Student: What is the target, and where does the binder sit?

Tutor: It is a transcriptional regulator from Microbacterium, possibly just one domain. The site combines charged and polar helical surfaces with a largely hydrophobic stretch toward the C-terminus. Every structure and binding effect here is a computer prediction, not a measurement.

Student: The target sequence is: MILVRQEIGDVLRDFRQQQGQTLRQVASRASVALGYLSEVERGQKEVSSEILASVTEALGVSMAEVMRRVGDRLAVLEGIEDAFPDVVPDDLVAEVEPELSLR

The starting minibinder, 91 residues long, is: MSFVARHFFLKYYRNILNSPDFSSEQQEEYEDRVDAAMRRFPGDDSPEALDVIERYAVAVLEEIFPEIEFLEELARSIRAAFVFLKRALSQ

Predicted structure:
Amino acid sequence: MILVRQEIGDVLRDFRQQQGQTLRQVASRASVALGYLSEVERGQKEVSSEILASVTEALGVSMAEVMRRVGDRLAVLEGIEDAFPDVVPDDLVAEVEPELSLR
Amino acid sequence: MSFVARHFFLKYYRNILNSPDFSSEQQEEYEDRVDAAMRRFPGDDSPEALDVIERYAVAVLEEIFPEIEFLEELARSIRAAFVFLKRALSQ
């Protein structure tokens, strides 16, 4: 399943990392809790339009650019989703070595 | 990793760990740690990068779920997901 909130979070994190800003720096500038922004970037929280506007302003990027990149990512994922079955084939699981942990 | 590799691994991980035997906290911790590791290799879907992430994902699985009686089966399923990703991303 493709979740829009995950793609929004990924795009926000990509801009932040590209700009060399820490999560704490962006959260402070956007006046949001550090833990909340972390959950937004990981796609575990839906972000309101108001909070998204504050975060994009803190990142110095337009909301239109964020949403354009989200749309581009969704188009790619929707175009290839059928090539990736929902589960790994059972015969492949049976062929893999039982134990290759780092222990 | 590219966003494509991360997206499909998280899809397979969630299906593998979709069981009442796992707490929501265990599932969140696993996802957070493996996702963070994948983001340390931005845009790098090479077999070598995928091998590093696979080994880490199995190690994290064994750390978070040490008491699960089917742990080796889960580790095998995780490794199979990475084998499949390597093949699919290589065409």

Each mutant is compared with its parent, the best design so far. What does E28S do?

Tutor: The modelled interface improves, and this mutant becomes the parent. On binder helix 2, Glu28 only grazes target Gln44, whereas Ser28 hydrogen-bonds to target Ser38, as does the backbone of binder Ser24. A small polar side chain probably lets the helix settle closer.

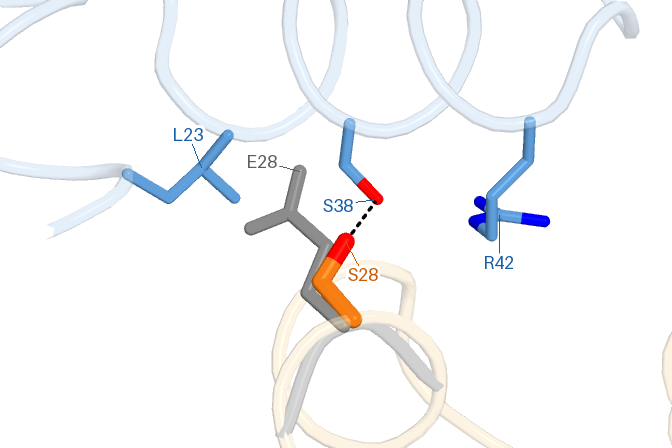
E28S near target Leu23, Ser38 and Arg42, with the old binder overlaid on the new pose, the old side chain gray, the new one orange and target residues blue. Dashes in these pictures mark polar contacts in a single prediction; the text goes by what most predictions agree on, which may be fewer bonds.

Student: What about E31R, on the same helix?

Tutor: It ranks worse and is dropped. Binder Glu31 forms a salt bridge with target Arg13; Arg31 lies against target Arg42 instead, and the pose shifts. Although new salt bridges form to target Asp10, a positive charge seems poorly suited to these arginines.

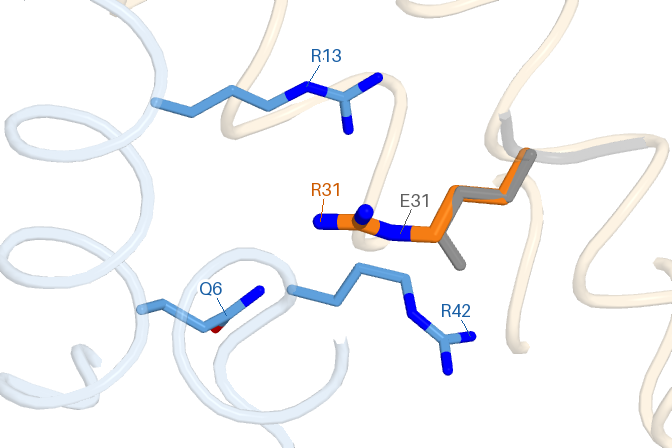
E31R near target Gln6, Arg13 and Arg42, with the old binder overlaid on the new pose.

Student: And F3Y, on helix 1?

Tutor: That replacement is predicted to be severely damaging, so the parent stays. Binder Phe3 rests against target Arg73, Val76 and Leu77. With tyrosine, no reliable pose emerges. Burying a hydroxyl there may be costly, but there are no new contacts to check that against.

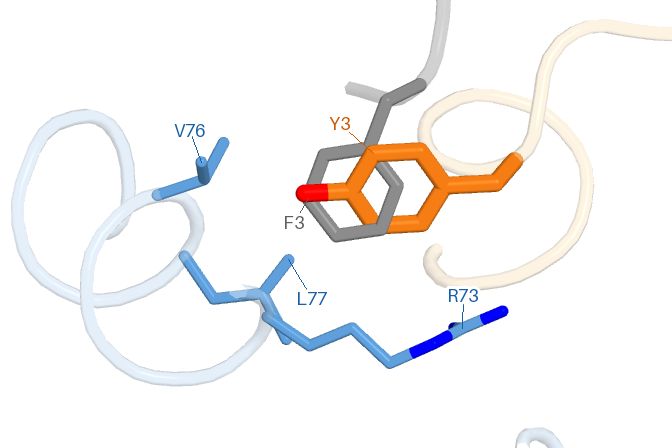
F3Y with target Arg73, Val76 and Leu77.

Student: How does Y12F fare?

Tutor: It is predicted to be harmless, but is not kept. Binder Tyr12 hydrogen-bonds to the backbone of target Pro85 and lies along the loop from there to Val88. Phenylalanine loses the bond but preserves the packing, suggesting that the ring matters more than the hydroxyl.

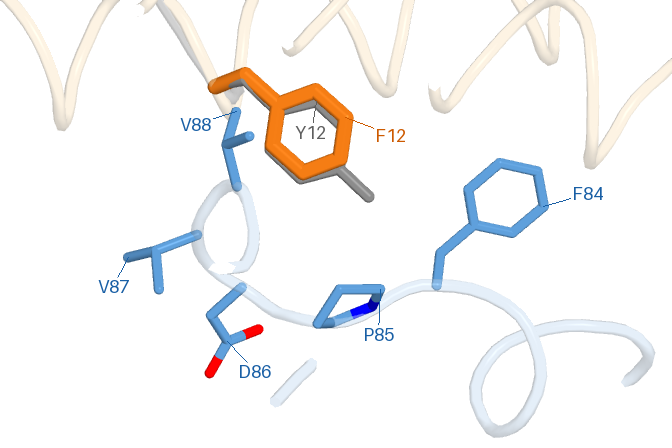
Y12F beside the target loop from Phe84 to Val88.

Student: What happens with R14N?

Tutor: Predicted binding is weaker, so arginine stays. On binder helix 1, Arg14 pairs with target Asp10 and touches target Arg42; asparagine retains only the latter contact. The salt bridge apparently outweighs any repulsion from nearby target Arg13.

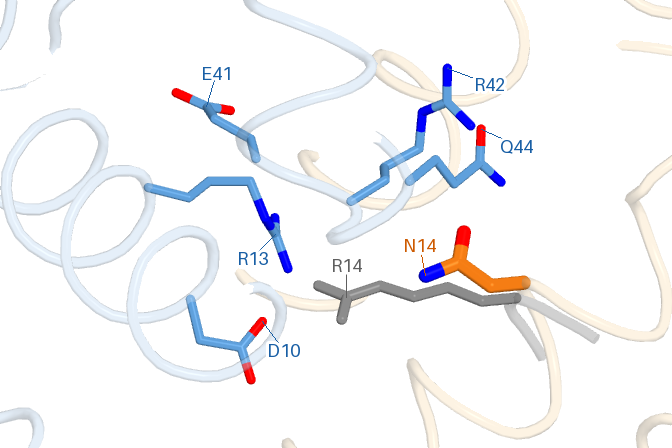
R14N with target Asp10, Arg13 and Arg42.

Student: And K11L?

Tutor: The ranking is essentially unchanged, and the parent stands. Binder Lys11 makes a salt bridge with target Asp86 and a hydrogen bond to the backbone of target Met1. Leucine gives these up but still touches Asp86, so those polar bonds may add little overall.

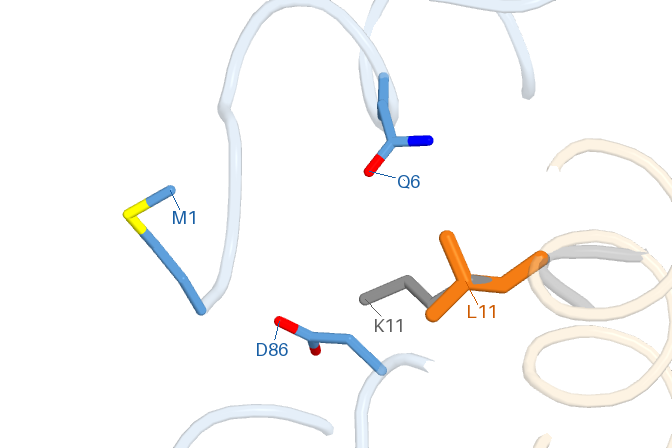
K11L with target Met1, Gln6 and Asp86.

Student: What do F8Y and A36L do together?

Tutor: The pair is predicted to be advantageous, and both carry forward. On binder helix 1, Tyr8 touches target Leu77 and Phe84, just as phenylalanine does. On helix 2, neither Ala36 nor Leu36 has a persistent target contact at this stage. The contacts do not explain the gain, and neither replacement can take sole credit.

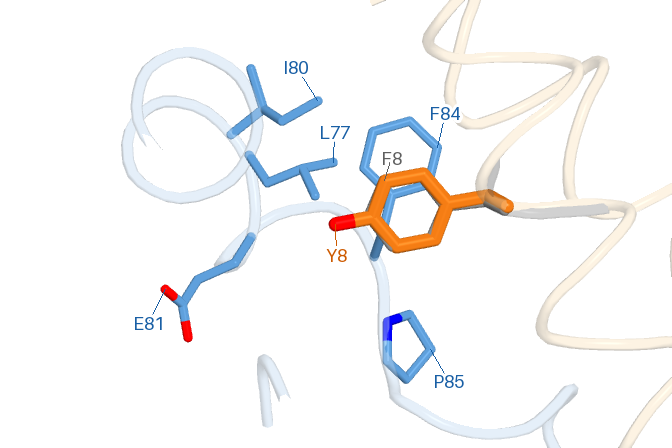
F8Y with target Leu77, Ile80 and Phe84.

Student: What about F3L?

Tutor: The modelled interface deteriorates, so phenylalanine stays. Binder Leu3 still meets target Arg73 and Val76 but no longer reaches Leu77. Together with the tyrosine result, this suggests that the patch prefers a broad, wholly nonpolar ring.

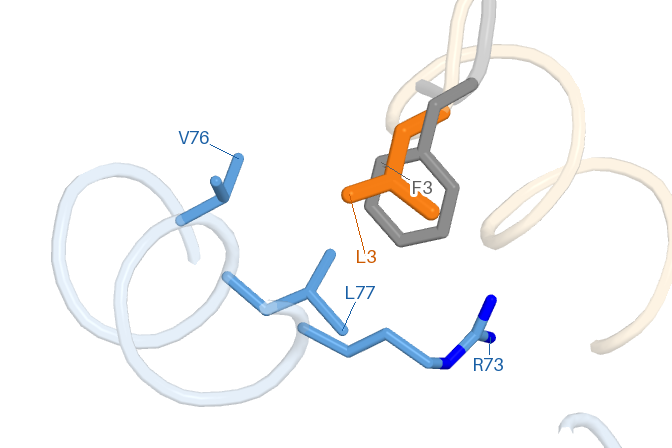
F3L with target Arg73, Val76 and Leu77.

Student: How does Y8R compare?

Tutor: It is predicted to be tolerated, without displacing the parent. Binder Arg8 keeps tyrosine's contact with target Phe84, loses target Leu77 and gains a salt bridge with target Asp86. New polar bonds, here and elsewhere, may offset the lost packing.

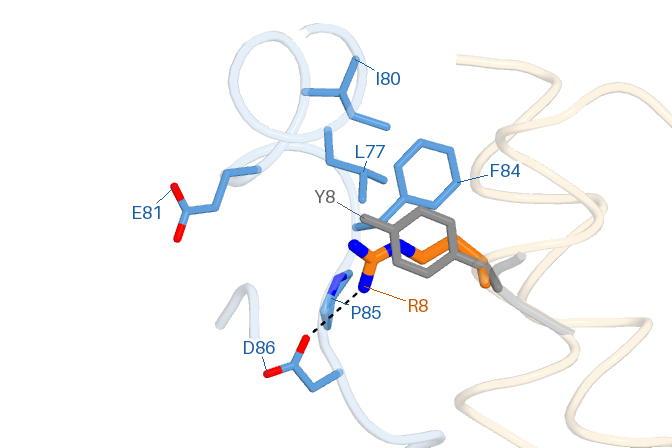
Y8R with target Leu77, Phe84 and Asp86.

Student: And next door, H7F?

Tutor: It ranks far worse and is discarded. Binder His7 hydrogen-bonds to target Arg73 while touching target Leu77. Phenylalanine keeps the packing but cannot make that bond. This position, near charged target side chains, probably needs histidine's polarity or its smaller ring.

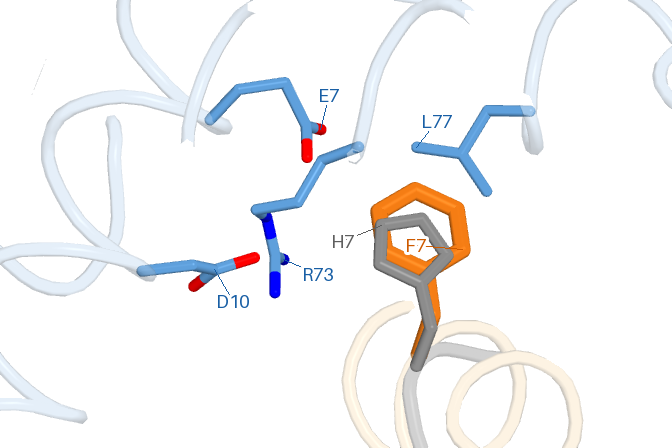
H7F with target Glu7, Asp10, Arg73 and Leu77.

Student: What does Q27N do on helix 2?

Tutor: Predicted binding is stronger, making this the new parent. Binder Gln27 hydrogen-bonds to target Arg42, while the shorter asparagine simply rests against it. Meanwhile, binder Glu31 switches its salt bridge from target Arg13 to Arg42, and binder Ser24 gains a side-chain hydrogen bond to target Ser38. The benefit may come from these rearranged neighbours.

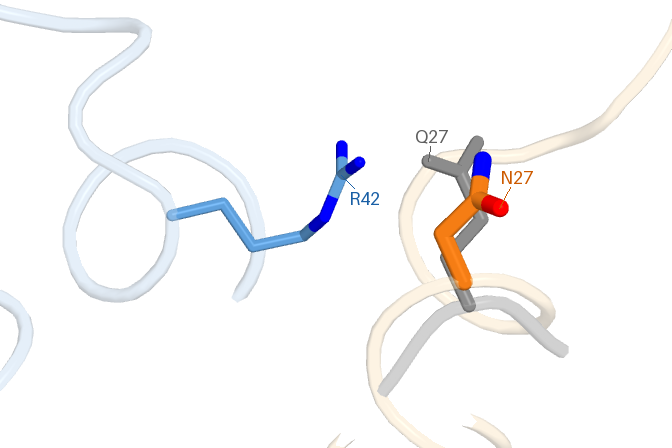
Q27N beside target Arg42.

Student: What about R76E with S77K, on helix 4?

Tutor: The mutant ranks about level with the parent, and neither replacement is kept. Binder Arg76 lies against target Val93 and Val96, whereas Glu76 meets the like-charged target Glu97. Binder position 77 only brushes target Val93 either way. This edge seems forgiving, though opposing effects could cancel.

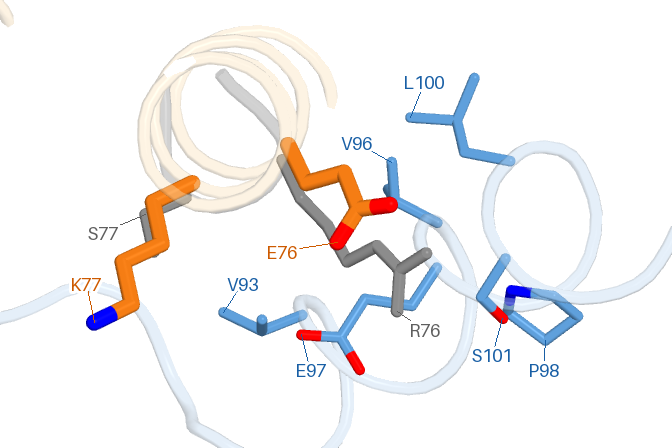
R76E and S77K with target Val93, Val96 and Glu97.

Student: And Y12F combined with S24D?

Tutor: Together they are predicted to be harmful, so the parent stays. Binder Phe12 again loses the hydrogen bond to target Pro85. On helix 2, Asp24 keeps a side-chain bond to target Ser38 but loses the backbone one. Binder Ser28 trades target Ser38 for Arg16, and binder Asp32 loses its bond to target Gln17. Since Y12F alone is neutral in an earlier parent, S24D is the likelier cause, though it is not tested alone.

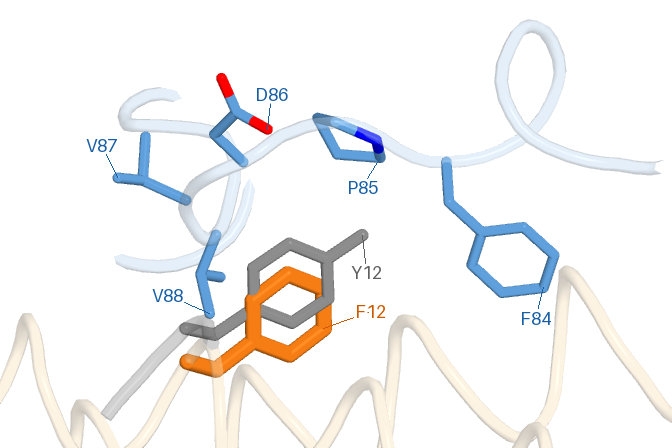
Y12F beside the target loop from Phe84 to Val88.

Student: How does L71K fare?

Tutor: The modelled interface holds steady, and the replacement is left out. Neither leucine nor lysine at this binder helix 4 position makes lasting contact with the target, which probably explains the indifference.

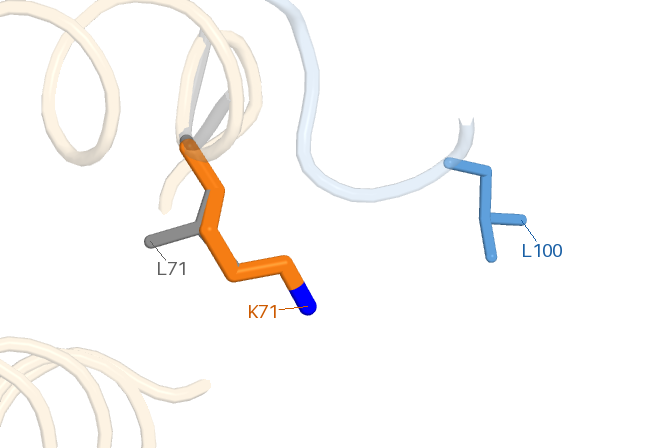
L71K with target Leu100.

Student: What happens with D35T?

Tutor: It is predicted to be helpful and joins the parent. On binder helix 2, Asp35 pairs with target Arg13 but also sits near target Asp14. Neutral threonine removes that like-charge encounter and hydrogen-bonds to target Gln17, while binder Glu31 regains its bridge to Arg13. Plausibly, repulsion is relieved without leaving the arginine unpaired.

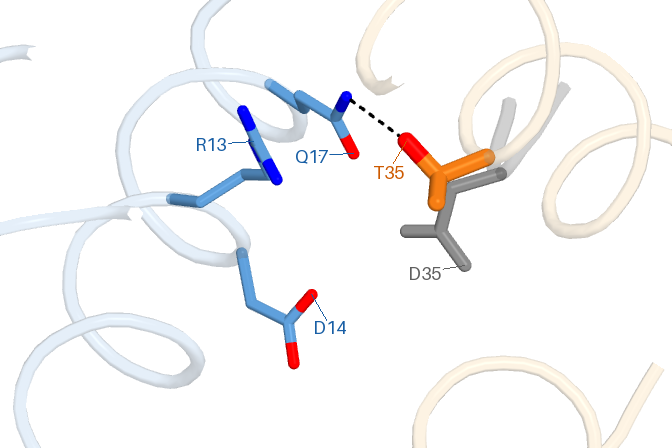
D35T with target Arg13, Asp14 and Gln17.

Student: And V83M?

Tutor: Predicted binding is about the same, so valine stays. On binder helix 4, Val83 touches target Leu92, and the longer methionine also reaches target Val96. The added contact may only repay the cost of ordering a flexible side chain.

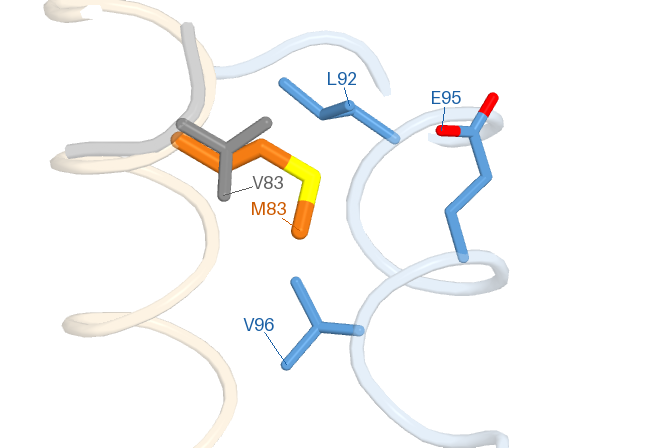
V83M with target Leu92, Glu95 and Val96.

Student: Which design comes out best overall?

Tutor: The one carrying F8Y, Q27N, E28S, D35T and A36L. It ranks far better than the start, and its interface is predicted with confidence. Its sequence is: MSFVARHYFLKYYRNILNSPDFSSEQNSEYEDRVTLAMRRFPGDDSPEALDVIERYAVAVLEEIFPEIEFLEELARSIRAAFVFLKRALSQ

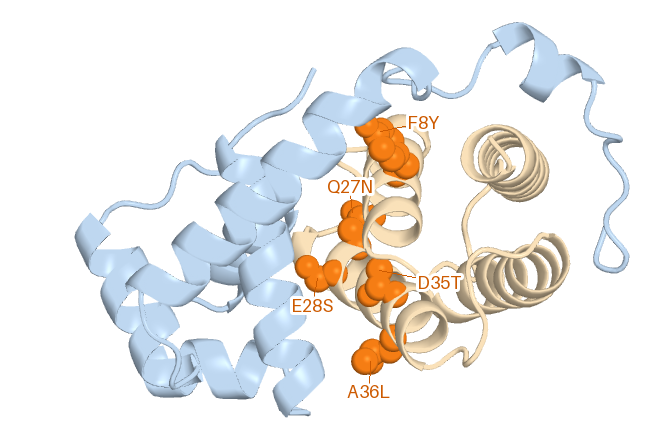
The whole final complex, with the target pale blue, the binder pale orange and side chains that differ from the start as orange spheres.

Student: So what does this target want from a binder?

Tutor: On binder helix 1, the predictions favor phenylalanine at 3 against target Val76 and Leu77, hydrogen-bonding histidine at 7, an aromatic ring at 12 along the target loop, and arginine at 14 for target Asp10. On helix 4, binder Phe84 nestles among target Phe84, Pro85, Pro89 and Leu92, though no mutant tests it.

On binder helix 2, they favor compact, neutral polar residues: serines at 24 and 28 for target Ser38, asparagine at 27 beside target Arg42, and threonine at 35 for target Gln17. Glutamate at 31 complements target Arg13 and Arg42. Binder positions 8, 11, 71, 76, 77 and 83 accept the alternatives tried.

Above all, the predictions argue against tyrosine at binder position 3 and phenylalanine at 7. They also disfavor leucine at 3, asparagine at 14, arginine at 31 and probably aspartate at 24.